Designing a small binder for a RelE/ParE family toxin

The target is a RelE/ParE family toxin, or possibly one domain of it, from an alphaproteobacterial type II toxin-antitoxin system. Its binding site is mostly helical, with an oily patch flanked by charged side chains. Every structure and outcome here is a computer prediction, and none comes from an experiment.

Target sequence: MGYRFSEQALNDADALYQSSLDQFGPRAAERYFAFMLNAAQFAADHPLASPERTGSSIPLRVRYFGAHLLVYQTVEGGIVIQRIFHQNQDWFDLL

Starting binder, 93 residues: DEEEEEEEEEDLEAAKRVVKFFVEKAKFRLRKAQAQGPNPSQRALTNAYKAIAQALEIVKKALERFGDEEFEEYLEEVKEYKKEFKEVMKKQN

Computed backbone of the complex, before any changes:
Amino acid sequence: MGYRFSEQALNDADALYQSSLDQFGPRAAERYFAFMLNAAQFAADHPLASPERTGSSIPLRVRYFGAHLLVYQTVEGGIVIQRIFHQNQDWFDLL
Amino acid sequence: DEEEEEEEEEDLEAAKRVVKFFVEKAKFRLRKAQAQGPNPSQRALTNAYKAIAQALEIVKKALERFGDEEFEEYLEEVKEYKKEFKEVMKKQN
């Protein structure tokens, strides 16, 4: 049970890490990034724990962590993380 | 004290996970550029270049802070990706 990041999710993770560095420094950024990775692993281990979002053309699920969320899709053998958004974004419109 | 040692171990573990993520991302971007043959797209080349440079910086800073042997190993790995990227650039038509 594993996870992988889409190309867009890799860009989102870059932005998350850089923003965390700029705002809170390297120690906090590293801990928050690890916290995100734990959320990704939890979603991979329990892919159906989060309800499927309605109104999407593909089956997407959301896992919250801190002030952010992972948008992911279940696949054989695990999940693909499609995006990482701040909870205050109009993230559903950006999908 | 024991609480301070636990925090330092947590910091080291978090740094290792960050380094691993960005080193793996650098590898992924490089492999995508390599897979496009002798004339990779400009986007694939830019993505690989930026990912390798980012991984180098992250690994070097982690090595400065902790001095852990695992970061030396990641540093050598990313240096190899940099050499491979230079070969991709040389092979363009």

The binder's first helix lies along the site. Its acidic beginning faces target Arg27 and Arg31, its middle covers target Leu10, Tyr17 and Phe33, and its later basic residues meet target Asp14 and Glu7. Each design changes the parent, meaning the best binder so far, and is compared with it.

1. What happens with D11N, F21L and R29S, all in the first helix? The predicted outcome is about even, and the parent stays. Binder Asp11 and Arg29 form salt bridges with the target, and Phe21 sits on its oily patch. Their replacements make no lasting contact, and the binder docks differently, so the tie says little about their fit in the original arrangement.

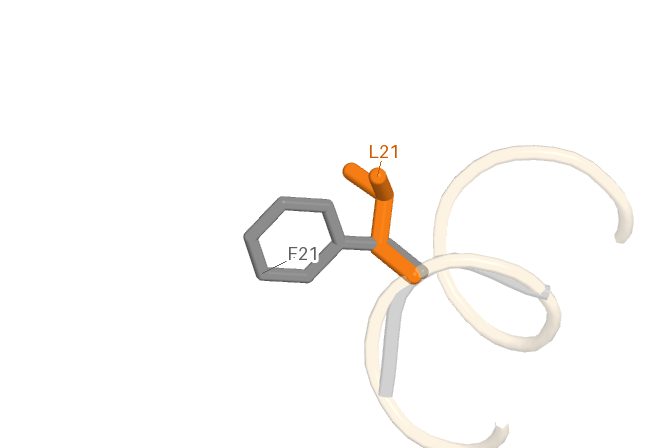
F21L is overlaid on the parent, with the old side chain gray and the new one orange; target residues, wherever drawn, are blue. These views use one predicted model apiece and draw its polar contacts as dashes; the discussion ignores those that don't recur across predictions.

2. How does D11N fare alongside K25P and Q54Y? The design is far less likely to bind, by the model. The binder's salt bridges from Asp11 to target Arg27 and Arg31, and from Lys25 to target Asp14, disappear. The binder settles elsewhere, with its second-helix Tyr54 against target Pro26. Proline lacks the backbone hydrogen that a helix needs, so it may contribute to the loss.

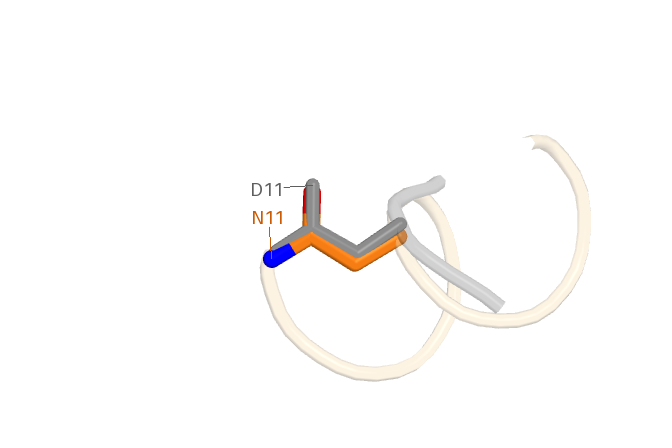
A close-up shows D11N with the parent superimposed.

3. What do A15V, R17M and F22Q do to the first helix? They bring a large predicted loss, with no reliable placement of the binder. In the parent, Ala15 grazes target Glu30, Arg17 hydrogen-bonds to target Asn38, and Phe22 rests on target Tyr17 and Phe33. Methionine cannot reproduce that bond, and polar glutamine probably suits the aromatic surface poorly.

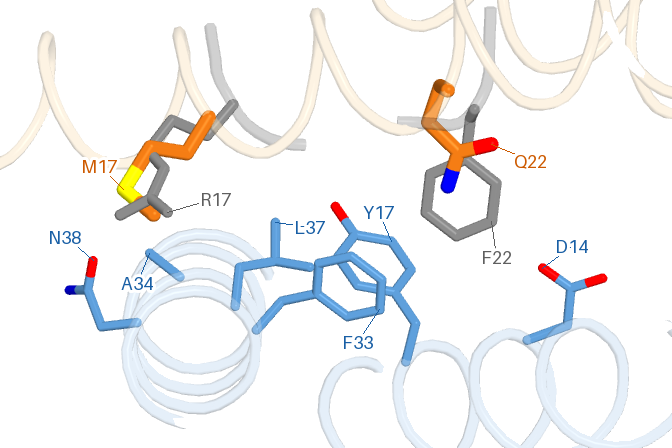
R17M and F22Q appear with target Asp14, Tyr17, Phe33, Ala34, Leu37 and Asn38.

4. What follows from F21M, R29L and R65I? The modelled interface deteriorates sharply. Binder Phe21 loses its hold on the oily patch, while Arg29 and second-helix Arg65 give up salt bridges to target Glu7 and Glu30. The binder adopts another orientation, in which none of the replacements keeps a contact. Losing widely spaced anchors together may be the cause.

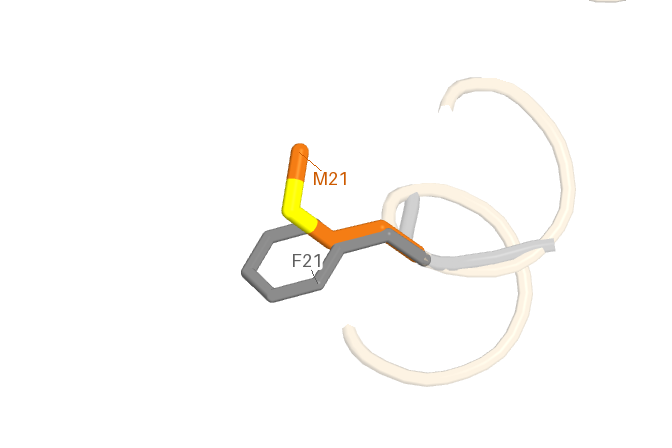
F21M is seen in an overlay with the parent.

5. How does the binder respond to A14S, F21Y and K32Q? The prediction hardly moves, so the parent is kept. Binder Tyr21 still covers target Phe5, Leu10, Phe33 and Leu37, suggesting that another aromatic ring fits here. Binder Gln32 meets target Glu7 through a hydrogen bond in place of a salt bridge. Binder Ser14 only brushes the surface, and the binder's Glu7 and Glu10 lose their salt bridges.

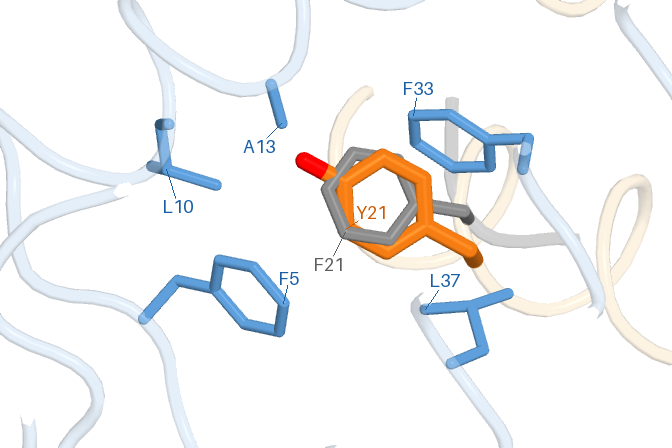
F21Y is shown among target Phe5, Leu10, Ala13, Phe33 and Leu37.

6. Where do E10D, D11P and K25R lead? The result is a predicted loss. In the parent, binder Glu10 and Asp11 pair with the target's arginines, and Lys25 with target Asp14. Now the binder sits differently and all these links are gone. A shorter acid and a helix-disturbing proline could be responsible, leaving arginine's own effect unclear.

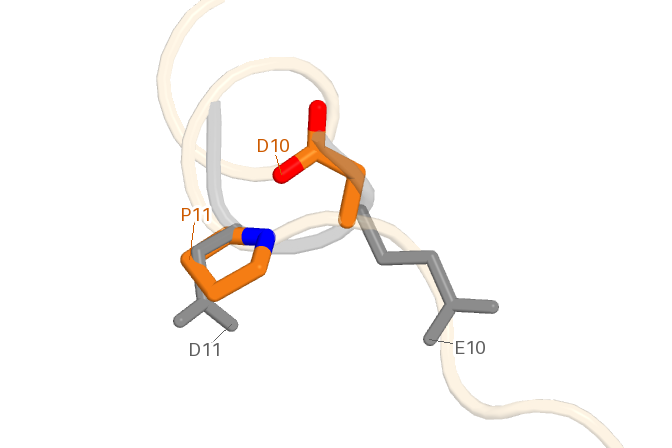
D11P and E10D are shown with the parent overlaid.

7. What is the effect of E7T, R17L and R65F? There is no clear predicted gain or loss, and the parent remains. Binder Thr7 loses the links to the target's arginines, and neighboring salt bridges go too. However, binder Leu17 leans on target Ala34, and Phe65 on target Arg27. This new packing may offset the lost polar contacts.

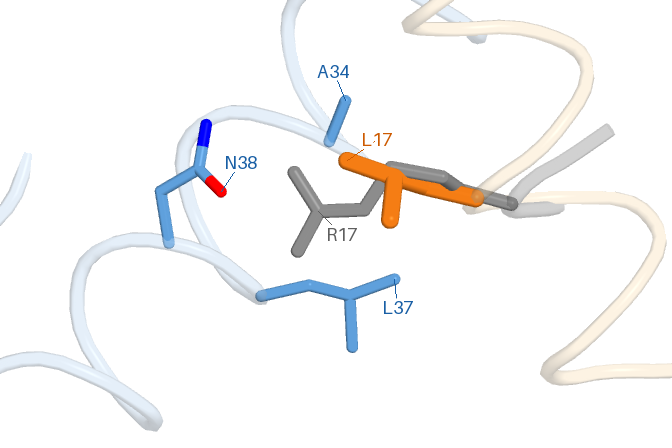
R17L appears beside target Ala34, Leu37 and Asn38.

8. What comes of A15H, R17Q and K25Y? By the model, this design is less likely to bind. Binder His15 gains a hydrogen bond to target Glu30, and Gln17 keeps the one to target Asn38 but leaves target Leu37. Binder Tyr25 still lies on target Leu10 and Asp14, without lysine's salt bridge. The binder's Glu7 and Glu10 also lose theirs, and the added contacts apparently do not compensate.

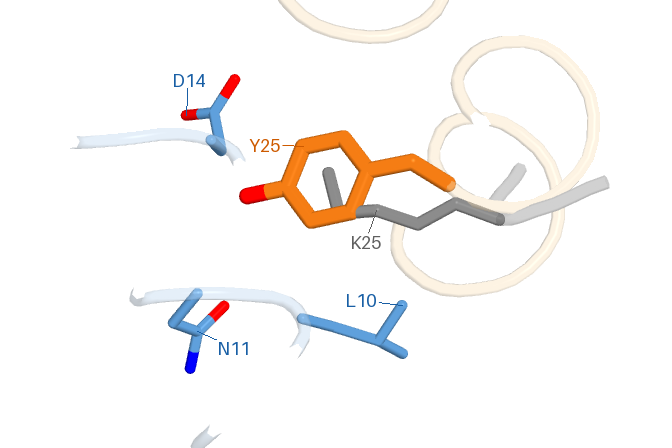
K25Y is drawn with target Leu10, Asn11 and Asp14.

9. How does K25R fare with Q54T and Y81H? The modelled interface improves, and this design becomes the parent, with all three changes carried forward. Like lysine, binder Arg25 lies on target Leu10 and pairs with target Asp14. Binder Thr54 only skims the target, third-helix His81 makes no lasting contact, and Arg65 gains packing against target Pro26. Such small differences do not clearly explain the gain.

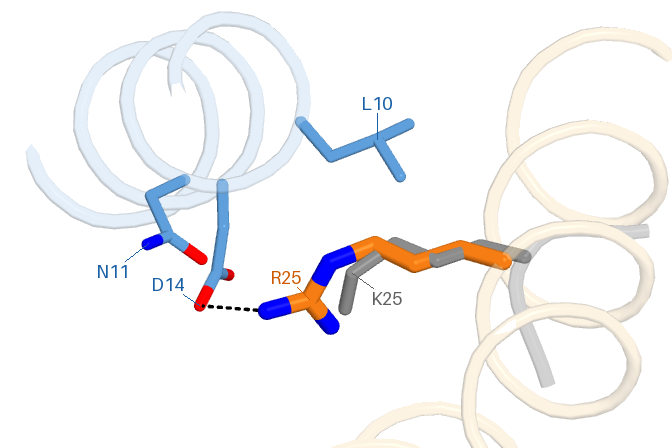
K25R is shown next to target Leu10, Asn11 and Asp14.

10. What happens when the parent receives A15P, F22Y and K32R? A large predicted loss follows. The binder docks another way, losing Phe22's packing on target Asp14, Tyr17 and Phe33, and Lys32's salt bridge to target Glu7. Tyrosine and arginine resemble what they replace, so the mid-helix proline is a plausible culprit, though it is not tested alone.

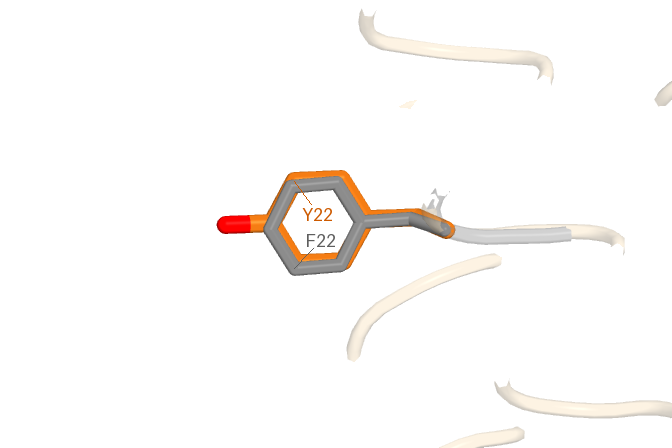
An overlay with the parent shows F22Y.

11. What do E10N, R17K and R29A bring? The modelled interface deteriorates. Binder position 10 grazes target Arg31 before and after, and Lys17 keeps the bond to target Asn38 but not the packing on target Leu37. Binder Ala29 is too short to replace arginine's links to target Glu7 and Asn11, and Phe28 also slips off that glutamate. Thinner coverage of this end may account for the loss.

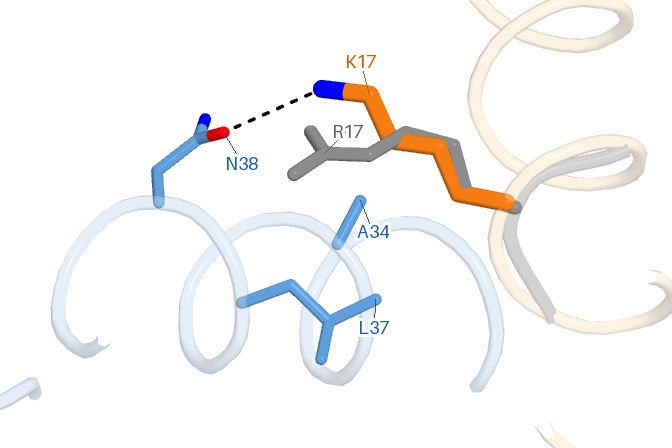
R17K is drawn near target Ala34, Leu37 and Asn38.

12. How do F21Q, F22I and K32L turn out? The model finds binding much less likely and cannot place the binder with confidence. The changes remove the binder's rings from target Phe5, Leu10, Tyr17 and Phe33, along with a positive charge beside target Glu7. Glutamine and isoleucine probably cover this broad, oily surface less well.

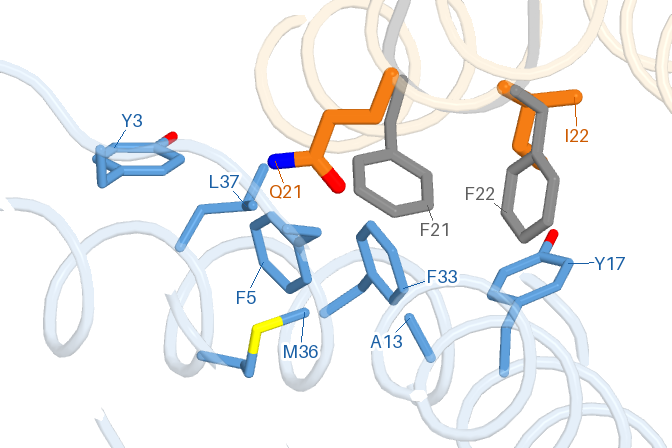
F21Q and F22I are superimposed on the parent's arrangement, near target residues including Phe5, Tyr17, Phe33 and Leu37.

13. What results from R25L, R29K and R65M? The predicted loss is large, and the binder shifts. Its Leu25 touches target Asp14 but cannot pair with the charge. Binder Lys29 keeps a hydrogen bond to target Asn11 while losing target Glu7, and Met65 leaves target Pro26 and Glu30. Salt bridges to target Arg27 vanish too, so the cost may lie in losing charge pairs across the site.

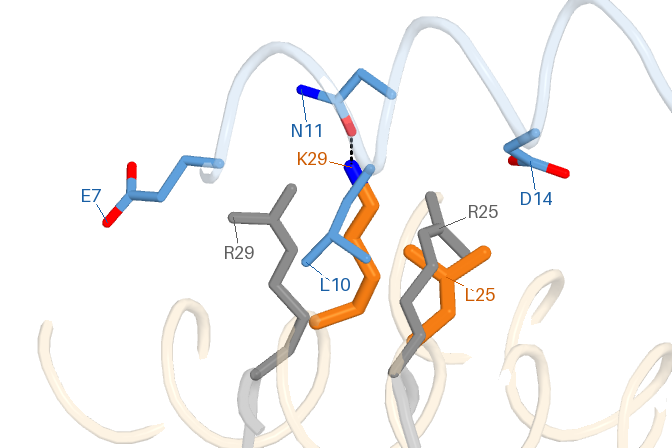
R25L and R29K appear with target Glu7, Leu10, Asn11 and Asp14.

14. What about A15V, R25K and Q36E? This design is less likely to bind, by the model. Binder Val15 presses more fully on target Glu30, and position 36 stays out of contact. Binder Lys25 keeps the salt bridge to target Asp14 but packs less against it, while the binder's Glu7 and Asp11 let go of target Arg27. This fits a preference for arginine at 25 without proving it.

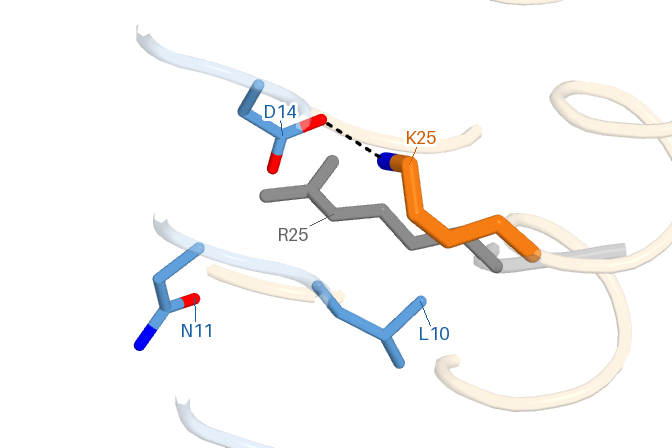
R25K is pictured with target Leu10, Asn11 and Asp14.

15. Where do D11Q, R29V and R65H leave the design? They produce a large predicted loss, and no dependable docking emerges. In the parent, binder Asp11 pairs with target Arg27 and Arg31, Arg29 with target Glu7, and Arg65 with target Glu30. The replacements are largely uncharged, so the binder may lack the attractions that align it.

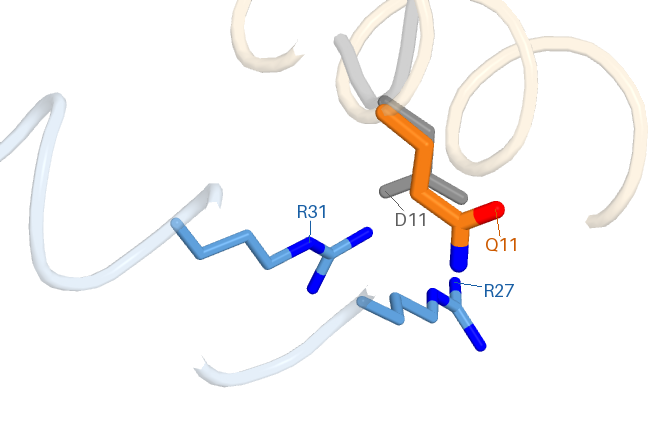
D11Q is laid onto the parent's arrangement beside target Arg27 and Arg31.

16. What is the outcome of F21N, F22M and I58L? The design is about as likely to bind, by the model, and the parent stands. Binder Phe21 and Phe22 cover the oily patch, and second-helix Ile58 touches target Tyr17, but their replacements keep none of these contacts. The binder takes a different position, so the tie does not show that the original one can do without the rings.

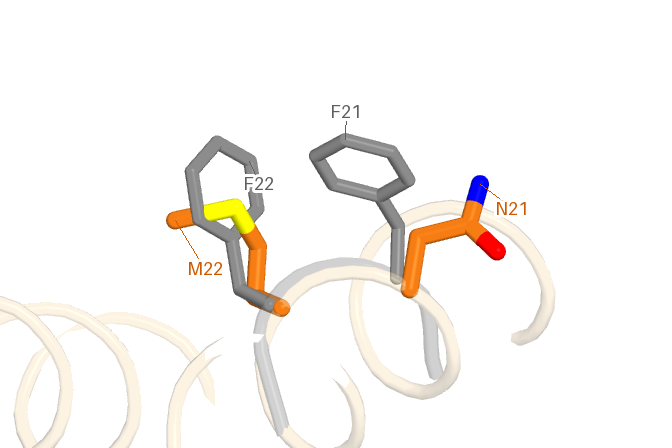
F21N and F22M are viewed with the parent superimposed.

17. How do E24G, R29F and N47S perform? They give a predicted gain, and all are carried into the new parent. Binder Phe29 trades arginine's polar bonds for packing against target Glu7 and Asn11. Binder Arg25 adds hydrogen bonds to target Asn11 and the backbone of target Leu10. Positions 24 and 47 make no lasting contact before or after. The ring and Arg25 may cover this area better together, but no change is isolated.

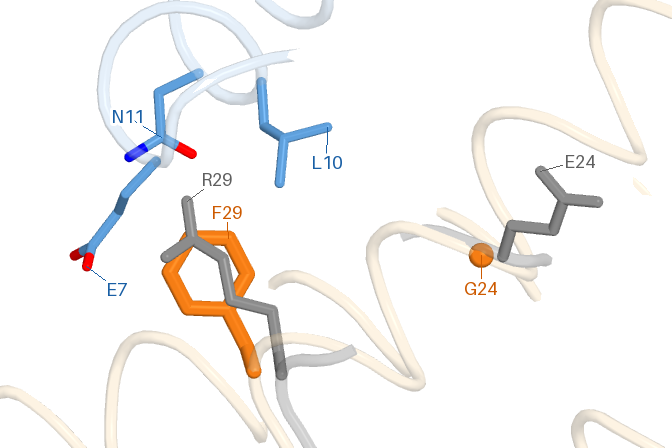
R29F and E24G are shown with target Glu7, Leu10 and Asn11.

Design 17 is the best overall, carrying E24G, K25R, R29F, N47S, Q54T and Y81H. By the model, it is far more likely to bind than the starting binder, and its interface is predicted with confidence.

Final sequence: DEEEEEEEEEDLEAAKRVVKFFVGRAKFFLRKAQAQGPNPSQRALTSAYKAIATALEIVKKALERFGDEEFEEYLEEVKEHKKEFKEVMKKQN

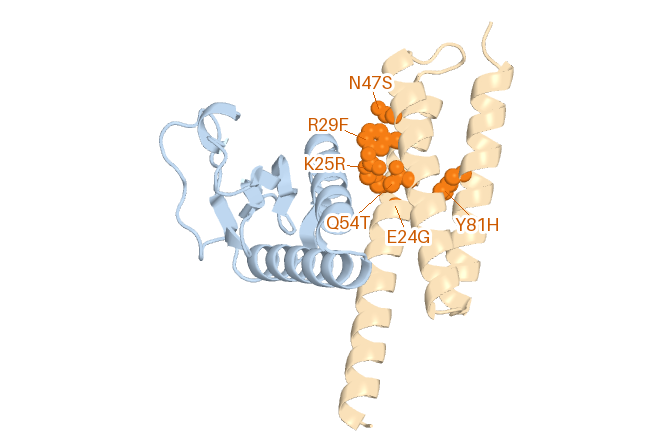
The whole final complex shows the target in pale blue and the binder in pale orange, with side chains that differ from the start as orange spheres.

For this arrangement, the predictions favor a continuous first helix with a hydrophobic middle. Binder Val18, Phe21 and Phe22, helped by Ile58, cover target Phe5, Leu10, Ala13, Tyr17 and Phe33. Tyrosine also appears acceptable at 21. Designs with nonaromatic residues at 21 or 22 dock differently or unreliably, although some tie with their parent.

Around that middle, the favored binder has acids at 7, 10 and 11 facing target Arg27 and Arg31, Arg17 reaching target Leu37 and Asn38, and Arg65 paired with target Glu30. Several of these links can be traded for packing without a predicted loss. Toward the far end, the predictions favor a positive side chain at 25, probably arginine, for target Asp14. Binder Phe28, Phe29 and Lys32 surround target Glu7, and position 29 appears to need reach and surface more than charge.

The predictions argue against proline within the first helix, small side chains at 29, and removing the charges at 25 and 65, or at 11, 29 and 65, together. Since every design combines changes, each preference for a single position remains an inference.